The target is a YCII-related domain-containing protein from Actinoplanes, possibly a single domain of it: MYLMISTYRAPLEQVDEARTAHLAFVDELQRAGVLVSAGRQDPPVGGILLLDVESEARAHELLADDPYVRQGLADYAATGWLPTRGVLADWKSPTA

The starting binder is an antibody Fv: VH: QVQLVQSGAEVKKPGSSVKVSCKASGYKIANYQTHWVRQAPGQGLEWIGWILLFKGRTEYNEKFKGKATITADESTNTAYMELSSLRSEDTAVYYCARLFGVGLTSYWGQGTLVTVSS VL: DIQMTQSPSTLSASVGDRVTITCRSSQSLLYNGGNYFLEWYQQKPGKAPKLLIYKASNLGSGVPARFSGSGSGTEFTLTISSLQPDDFATYYCFQFLNNRATFGQGTKVEVK

The predicted pose of the binder on its target:
């Protein structure tokens, strides 16, 4: 499981011009059962996506198609994560 | 620039099989669901199933389990659907699609007519 | 599986008419935070379907503003506010909840 934290590289107003397309991309990940959770940081300096993928390389490959990344509006950093407590401790991939 | 191009029309005898191809361009087919949908002459759309290759996962409409087999090949960027034990009722146009996502639209192949007649 | 029932099956209309098509699902299509994975597609003879509406009420890319979607729970509508010649086609609702998809049976909108 990979925690993908983005940092906005443009003013929020400019990032928000691409938000509709970005959320459509996130919806596609969700339909595929790849997205465990997603949200915007508070304060809104970036976003957070928790992806059920096998590697950091896969996470970046998928997120290369994010409109925020394609337009240079955000960059993602990856952290591998194994949930051991809380509601996500029992998370099961739809394909696992 | 996203495009799906399907293999050409097929005429088959009852009891045989057919394999329809769907080549994607403008994106990596392995990273997105590819759906298959059929439409018999004069009839509505009927969802068959999907594949997500990088997860090694397929899902099927219960009606098509044991009938349809959906596969994909990352090296050729191509999805496939094979139908077995063809009957005249399997005569239809078969579409591949990448459904709603980035671009705020869906992408469909041109359709492949499969005709099953004796 | 979730069943999708459209009404009417066929609709005769004239250019300029307001057209309303209804889709009912066998169970709620509610998805997290009040979103519905319900879509509307337009199909003309010999052509692949075209996305009109996503998430019940949002216009797809390049879709004219005369199209609108509404509804919640198990009942959804597609409305064409002033029918144009290009709008004579068959319309399908579509759901994708729980990794399995269903189309409605279709509604043919034809010249009166």
């Amino acid at each position: 499981m990979y925690l993908m934290i983005s940092t906005y590289r443009a003013p929020l107003e400019q990032v928000d011009e691409a938000r509709t397309a970005h959320l459509a991309f996130v919806d596609e990940l969700q339909r595929a059962g790849v997205l465990v959770s997603a949200g915007r940081q508070d304060p809104p300096v970036g976003g957070i996506l928790l992806l059920d993928v096998e590697s950091e390389a896969r996470a970046h490959e998928l997120l290369a198609d994010d409109p925020y990344v394609r337009q240079g509006l955000a960059d993602y950093a990856a952290t591998g994560w194994l949930p051991t407590r809380g509601v996500l401790a029992d998370w099961k991939s739809p394909t696992a | 620039q996203v495009q799906l191009v399907q293999s050409g029309a097929e005429v088959k005898k009852p009891g045989s099989s057919v394999k329809v191809s769907c080549k994607a361009s403008g994106y990596k087919i392995a990273n997105y669901q590819t759906h298959w949908v059929r439409q018999a002459p004069g009839q509505g759309l009927e969802w068959i199933g999907w594949i997500l290759l990088f997860k090694g996962r397929t899902e099927y409409n219960e009606k098509f389990k044991g009938k349809a087999t959906i596969t994909a090949d990352e090296s050729t960027n191509t999805a496939y659907m094979e139908l077995s034990s063809l009957r005249s009722e399997d005569t239809a146009v078969y579409y591949c699609a990448r459904l709603f996502g980035v671009g705020l639209t869906s992408y469909w192949g041109q359709g492949t007519l499969v005709t099953v007649s004796s | 599986d979730i069943q999708m029932t459209q009404s009417p099956s066929t609709l005769s209309a004239s250019v300029g008419d307001r057209v309303t098509i209804t889709c009912r699902s066998s169970q709620s299509l509610l998805y997290n935070g009040g979103n519905y994975f319900l879509e509307w597609y337009q199909q003309k003879p010999g052509k692949a379907p075209k996305l009109l509406i996503y998430k019940a009420s949002n216009l797809g890319s390049g879709v004219p503003a005369r199209f609108s979607g509404s509804g919640s729970g198990t009942e959804f509508t597609l409305t064409i506010s002033s029918l144009q010649p290009d709008d004579f086609a068959t319309y399908y609702c579509f759901q994708f909840l729980n990794n399995r998809a269903t189309f409605g049976q279709g509604t043919k909108v034809e010249v009166k």

The site is largely helical, covering parts of Thr20 to Ala32 and Arg58 to Arg70, with adjoining loops around Val34, Asp52 and Pro94. It mixes acidic and basic side chains with nonpolar ones. Binder residues carry the prefix H: (heavy) or L: (light), target residues carry none, and numbering is sequential along each chain. All structures are predictions, and every outcome comes from scoring their interfaces, not from measurement.

Step 1 applies H:Y32F and L:N32S to the starting design, and the result is superior by the score. In CDR-H1, H:Phe32 gives up the tyrosine's hydrogen bond to Asp65 but still packs against Glu28 and Asp65, and now reaches Phe25. In CDR-L1, L:Ser32 hydrogen-bonds to Gln30, which the asparagine only grazed. H:Arg98 also gains a salt bridge to Asp65, and H:Glu74 one to Arg58. Either change could be responsible, and both enter the running best.

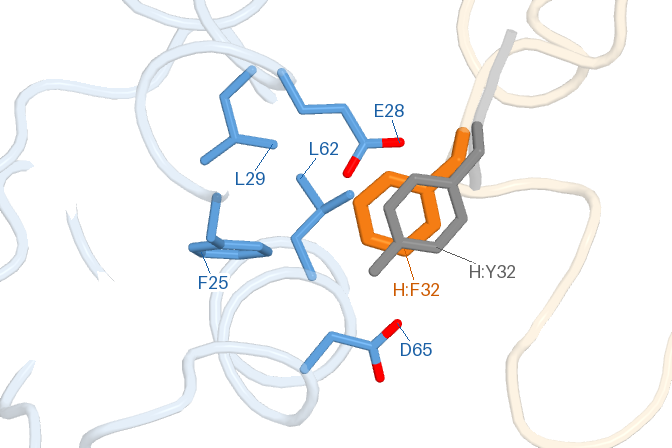
H:Y32F near Phe25, Glu28 and Asp65, with the old side chain gray, the new one orange and target residues blue. Throughout, dashed lines are the polar contacts of just the one model drawn; the text follows the consensus of the predictions, so the two can differ.

Step 2 pairs L:F37Y with L:N99F and is superior to the running best. Position L:37 in CDR-L1 lies against Arg31 with either ring. In CDR-L3, L:Asn99 hardly reached Arg31, whereas L:Phe99 rests on Gly33 and Pro94. Covering these loop residues with a flat, nonpolar ring is a plausible source of the gain, though the changes are not separated here. Both are carried forward.

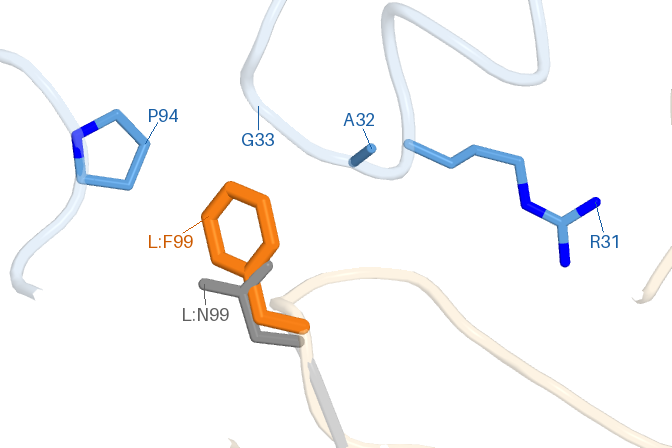
L:N99F with Arg31, Gly33 and Pro94.

Step 3, H:Y27N with H:G101L, scores as far inferior. H:Tyr27 in CDR-H1 only brushed Asp65, and the asparagine has no stable contact. In CDR-H3, leucine adds bulk but touches Ala24 and Glu28 as lightly as glycine did, while H:Phe32 loses Phe25. The direct contacts explain little of so large a drop, and disturbed loop shapes may contribute.

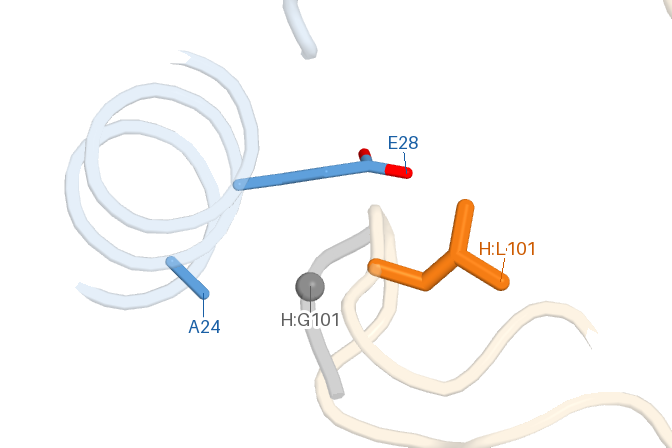
H:G101L beside Ala24 and Glu28.

Step 4 introduces H:R98H and L:Y37S, giving an inferior design. H:Arg98 in CDR-H3 formed salt bridges with both Glu28 and Asp65, whereas the shorter, mostly neutral histidine offers only a hydrogen bond to Glu28. L:Ser37 trades ring packing on Arg31 for a hydrogen bond. The loss of either charge pairing or packing could account for the result.

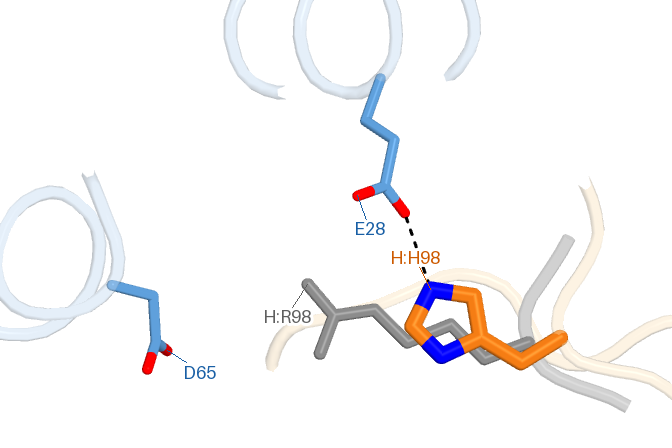
H:R98H with Glu28 and Asp65.

In step 5, H:F32Y and H:G101P together are inferior by the score. The restored tyrosine regains its hydrogen bond to Asp65 but leaves Phe25, and the bridge from H:Arg98 to Asp65 disappears. This mirrors step 1 and suggests that the hydroxyl competes with the arginine. H:Pro101 merely grazes Glu28 and restricts the backbone, so it may share the cost.

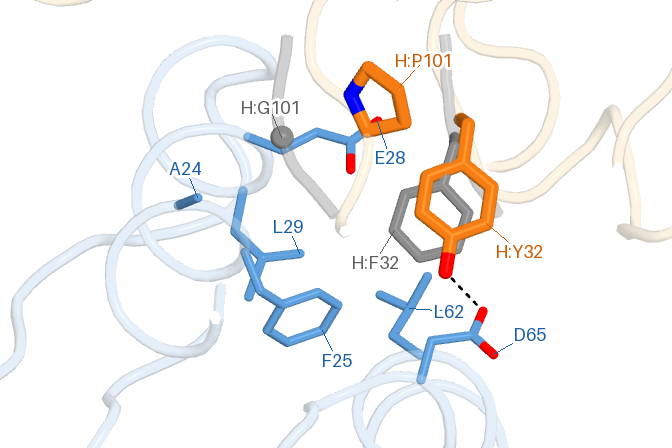
H:F32Y and H:G101P near Ala24, Phe25, Glu28 and Asp65.

Step 6 combines H:K55E with L:Y31G, and the score rates it inferior. H:Lys55 in CDR-H2 held Asp52 through a salt bridge and a backbone hydrogen bond. Glutamate, which carries the same charge as Asp52, loses both and packs on Val34 instead. Glycine in CDR-L1 removes the ring that lay against Gln30, so each change sacrifices a contact.

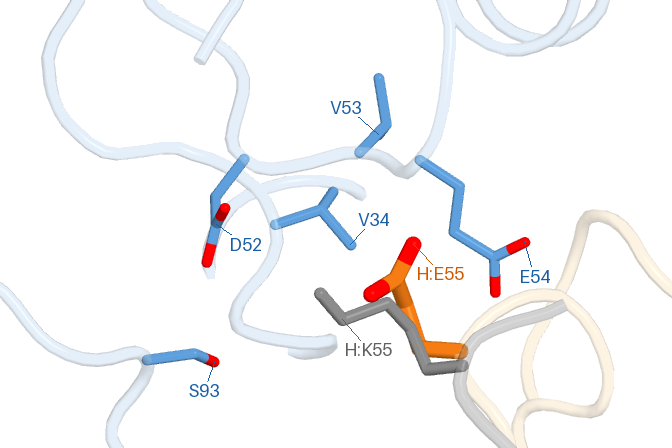
H:K55E with Val34 and Asp52.

Step 7 tests H:N31R and H:G56I, which prove far inferior. H:Asn31 in CDR-H1 hydrogen-bonded to Arg58 and Glu61 and packed on Leu62. Arginine gains a salt bridge to Asp65 but loses those hydrogen bonds, and H:Lys28 no longer pairs with Glu61. A long cationic side chain may therefore disrupt more than it adds. Position H:56 in CDR-H2 has no lasting target contact either way, though replacing its glycine could strain the loop.

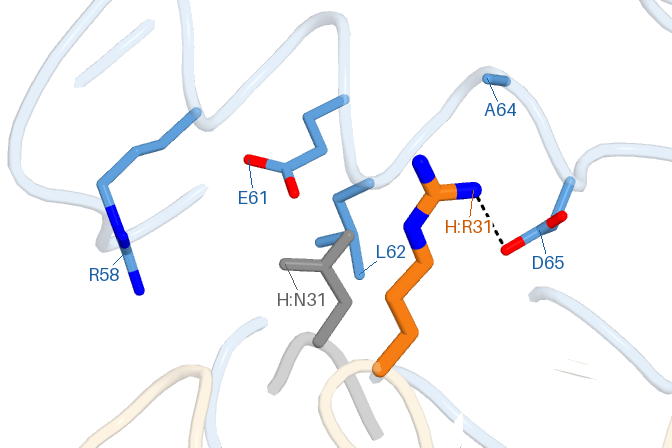
H:N31R among Arg58, Glu61, Leu62 and Asp65.

Step 8 makes the single change H:Q33L, which is superior by the score. Both side chains at this CDR-H1 position pack on Ala32, and the only other difference is that H:Arg57 leaves Pro94. With no new contact to explain the gain, the likely reason is that leucine suits the alanine methyl group better than a polar amide does. This design becomes the running best.

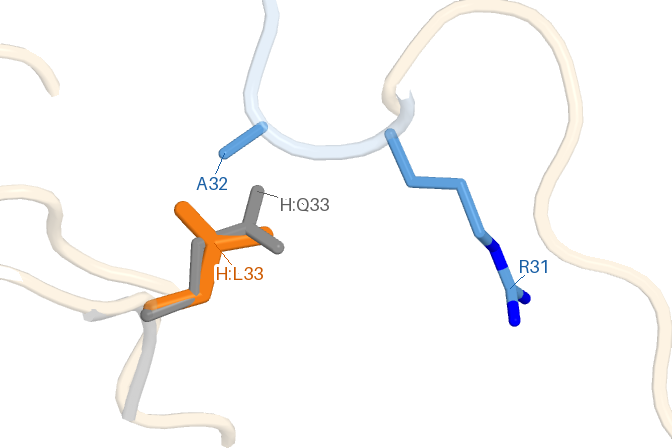
H:Q33L next to Arg31 and Ala32.

Step 9, L:E39S alone, is inferior to the running best. L:Glu39 at the end of CDR-L1 formed a salt bridge with Arg31, and the short, neutral serine makes no persistent contact. CDR-H3 contacts also shift, with H:Val102 losing its backbone hydrogen bond to Glu28. The acidic partner for Arg31 appears to matter.

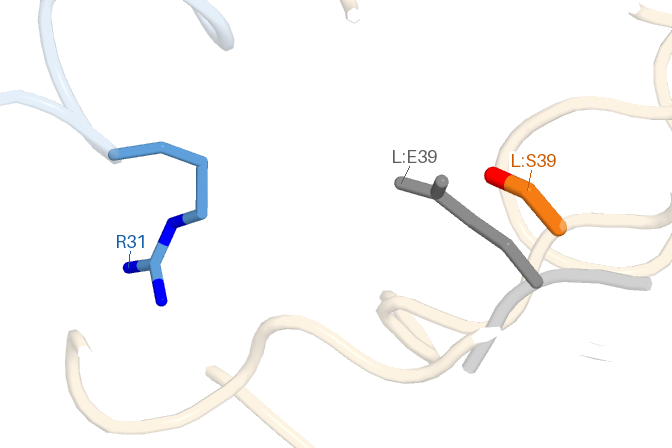
L:E39S with Arg31.

With L:E39H and L:F99W, step 10 yields an inferior score. Histidine also fails to engage Arg31. Tryptophan spreads over Arg31, Ala32, Pro94, Thr95 and Ala96, a wider area than phenylalanine covered, but leaves Gly33. That coverage apparently does not offset the missing salt bridge, and the effect of tryptophan alone remains unknown.

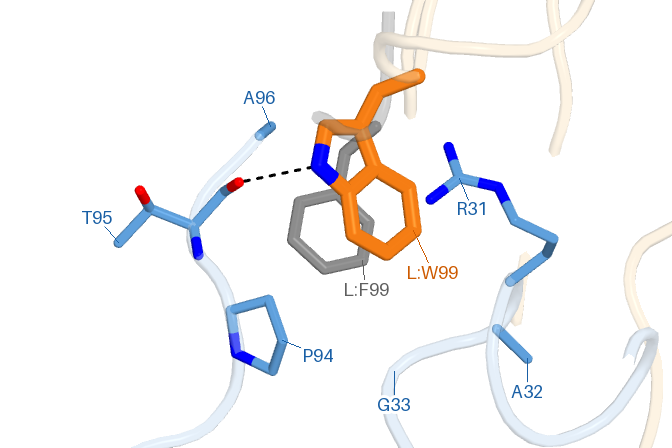
L:F99W with Arg31, Ala32 and Pro94 to Ala96.

Step 11 isolates L:F99H, and the score is inferior. The smaller, more polar ring packs on Thr95 and gives up Gly33 and Pro94, with no contact changes elsewhere. This supports a role for the phenylalanine's packing on those two residues.

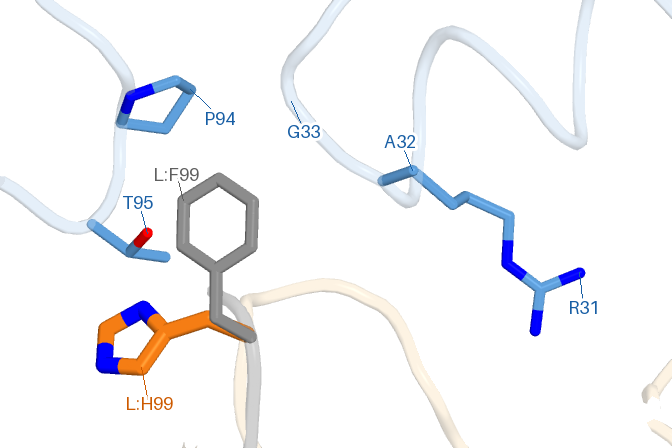
L:F99H near Gly33, Pro94 and Thr95.

Step 12 joins H:N31M to H:L104P and scores about level with the running best. Methionine replaces the hydrogen bonds to Arg58 and Glu61 with packing and retains Leu62. In CDR-H3, proline contacts Ala24 in place of the leucine's Thr20 and Ala21. Both exchanges may be neutral, or their effects may cancel. Neither is kept.

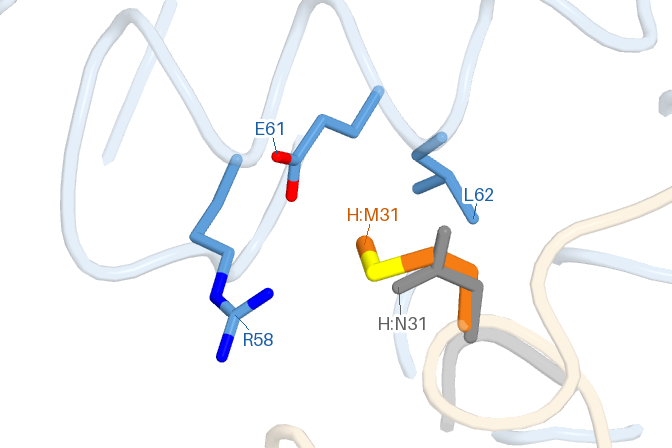
H:N31M with Arg58, Glu61 and Leu62.

In step 13, H:F32H on its own is inferior by the score. Histidine hydrogen-bonds to Glu28 and Asp65, but the ring's packing on these residues and Phe25 is lost, as is the bridge from H:Arg98 to Asp65. As with tyrosine, a polar ring seems to take Asp65 away from a charged partner.

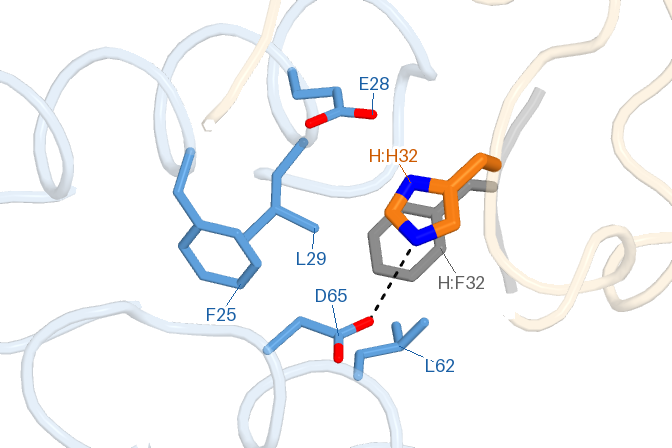
H:F32H among Phe25, Glu28 and Asp65.

Step 14 brings in H:L104V and L:F96L, a far inferior combination. Valine shifts from Thr20 and Ala21 to Ala24, while leucine in CDR-L3 loses the contact that L:Phe96 made with Arg31. Since proline made the same shift in step 12 with no net cost, loss of the aromatic ring against the arginine is the likelier cause, although it is not tested alone.

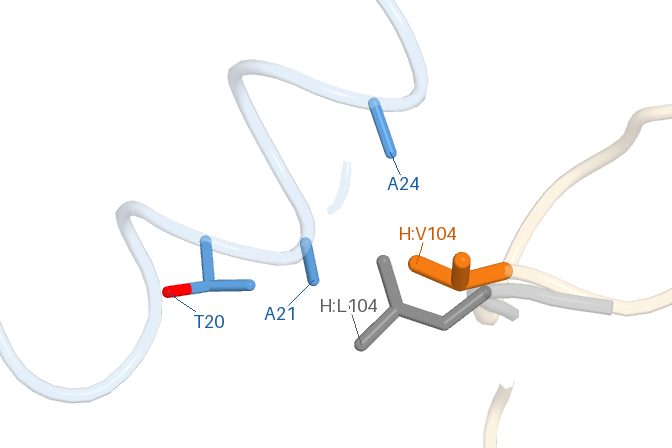
H:L104V near Thr20, Ala21 and Ala24.

Step 15 applies L:Y37R and L:F94W, leaving the score essentially unchanged. L:Arg37 still packs on Arg31 and adds a salt bridge to Asp27 and a hydrogen bond to Gln30, but repulsion from Arg31 may offset these gains. In CDR-L3, L:Phe94 scarcely touched Arg31, and tryptophan has no consistent contact. The running best stands.

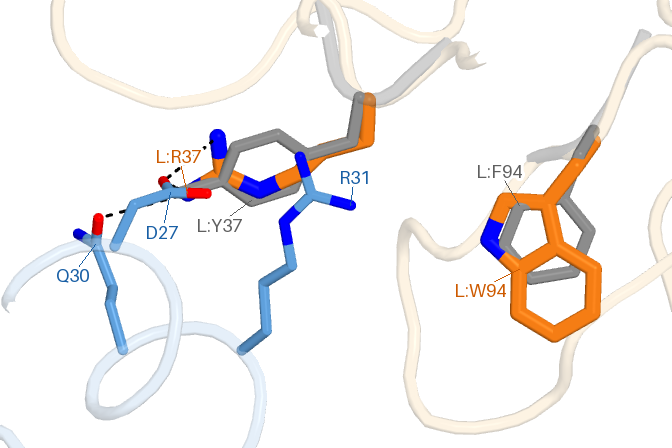
L:Y37R and L:F94W with Asp27, Gln30 and Arg31.

The best design overall comes from step 8 and carries H:Y32F, H:Q33L, L:N32S, L:F37Y and L:N99F. It is far superior to the start by the score, and its interface is predicted with confidence.

Its sequence is: VH: QVQLVQSGAEVKKPGSSVKVSCKASGYKIANFLTHWVRQAPGQGLEWIGWILLFKGRTEYNEKFKGKATITADESTNTAYMELSSLRSEDTAVYYCARLFGVGLTSYWGQGTLVTVSS VL: DIQMTQSPSTLSASVGDRVTITCRSSQSLLYSGGNYYLEWYQQKPGKAPKLLIYKASNLGSGVPARFSGSGSGTEFTLTISSLQPDDFATYYCFQFLNFRATFGQGTKVEVK

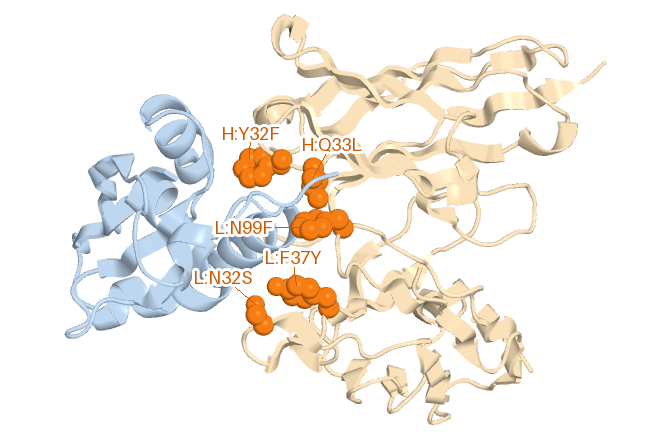
The whole final complex, with the target pale blue, the binder pale orange and side chains that differ from the start as orange spheres.

For this target, the predictions favor charge pairing combined with nonpolar packing. Arg31 is best met by an acid at L:39 and an aromatic ring at L:96, with L:Tyr37 alongside. The acidic residues suit basic partners: H:Arg98 for Glu28 and Asp65, H:Lys55 for Asp52, and the unvaried H:Lys28 and L:Lys55 for Glu61 and Asp27. The favored nonpolar side chains are phenylalanine at H:32 against Phe25, leucine at H:33 against Ala32, and phenylalanine at L:99 against Gly33 and Pro94. H:Phe54, also unvaried, covers Val34, Val53 and Leu62, while L:Tyr31 and L:Ser32 engage Gln30.

Single changes argue against histidine at H:32 or L:99 and against removing the charge at L:39. Paired changes caution, less firmly, against arginine at H:31, an acid at H:55, losing H:Arg98 or the ring at L:96, and replacing the glycines at H:56 and H:101. An added polar contact tends not to improve predicted binding when it displaces existing packing or a salt bridge.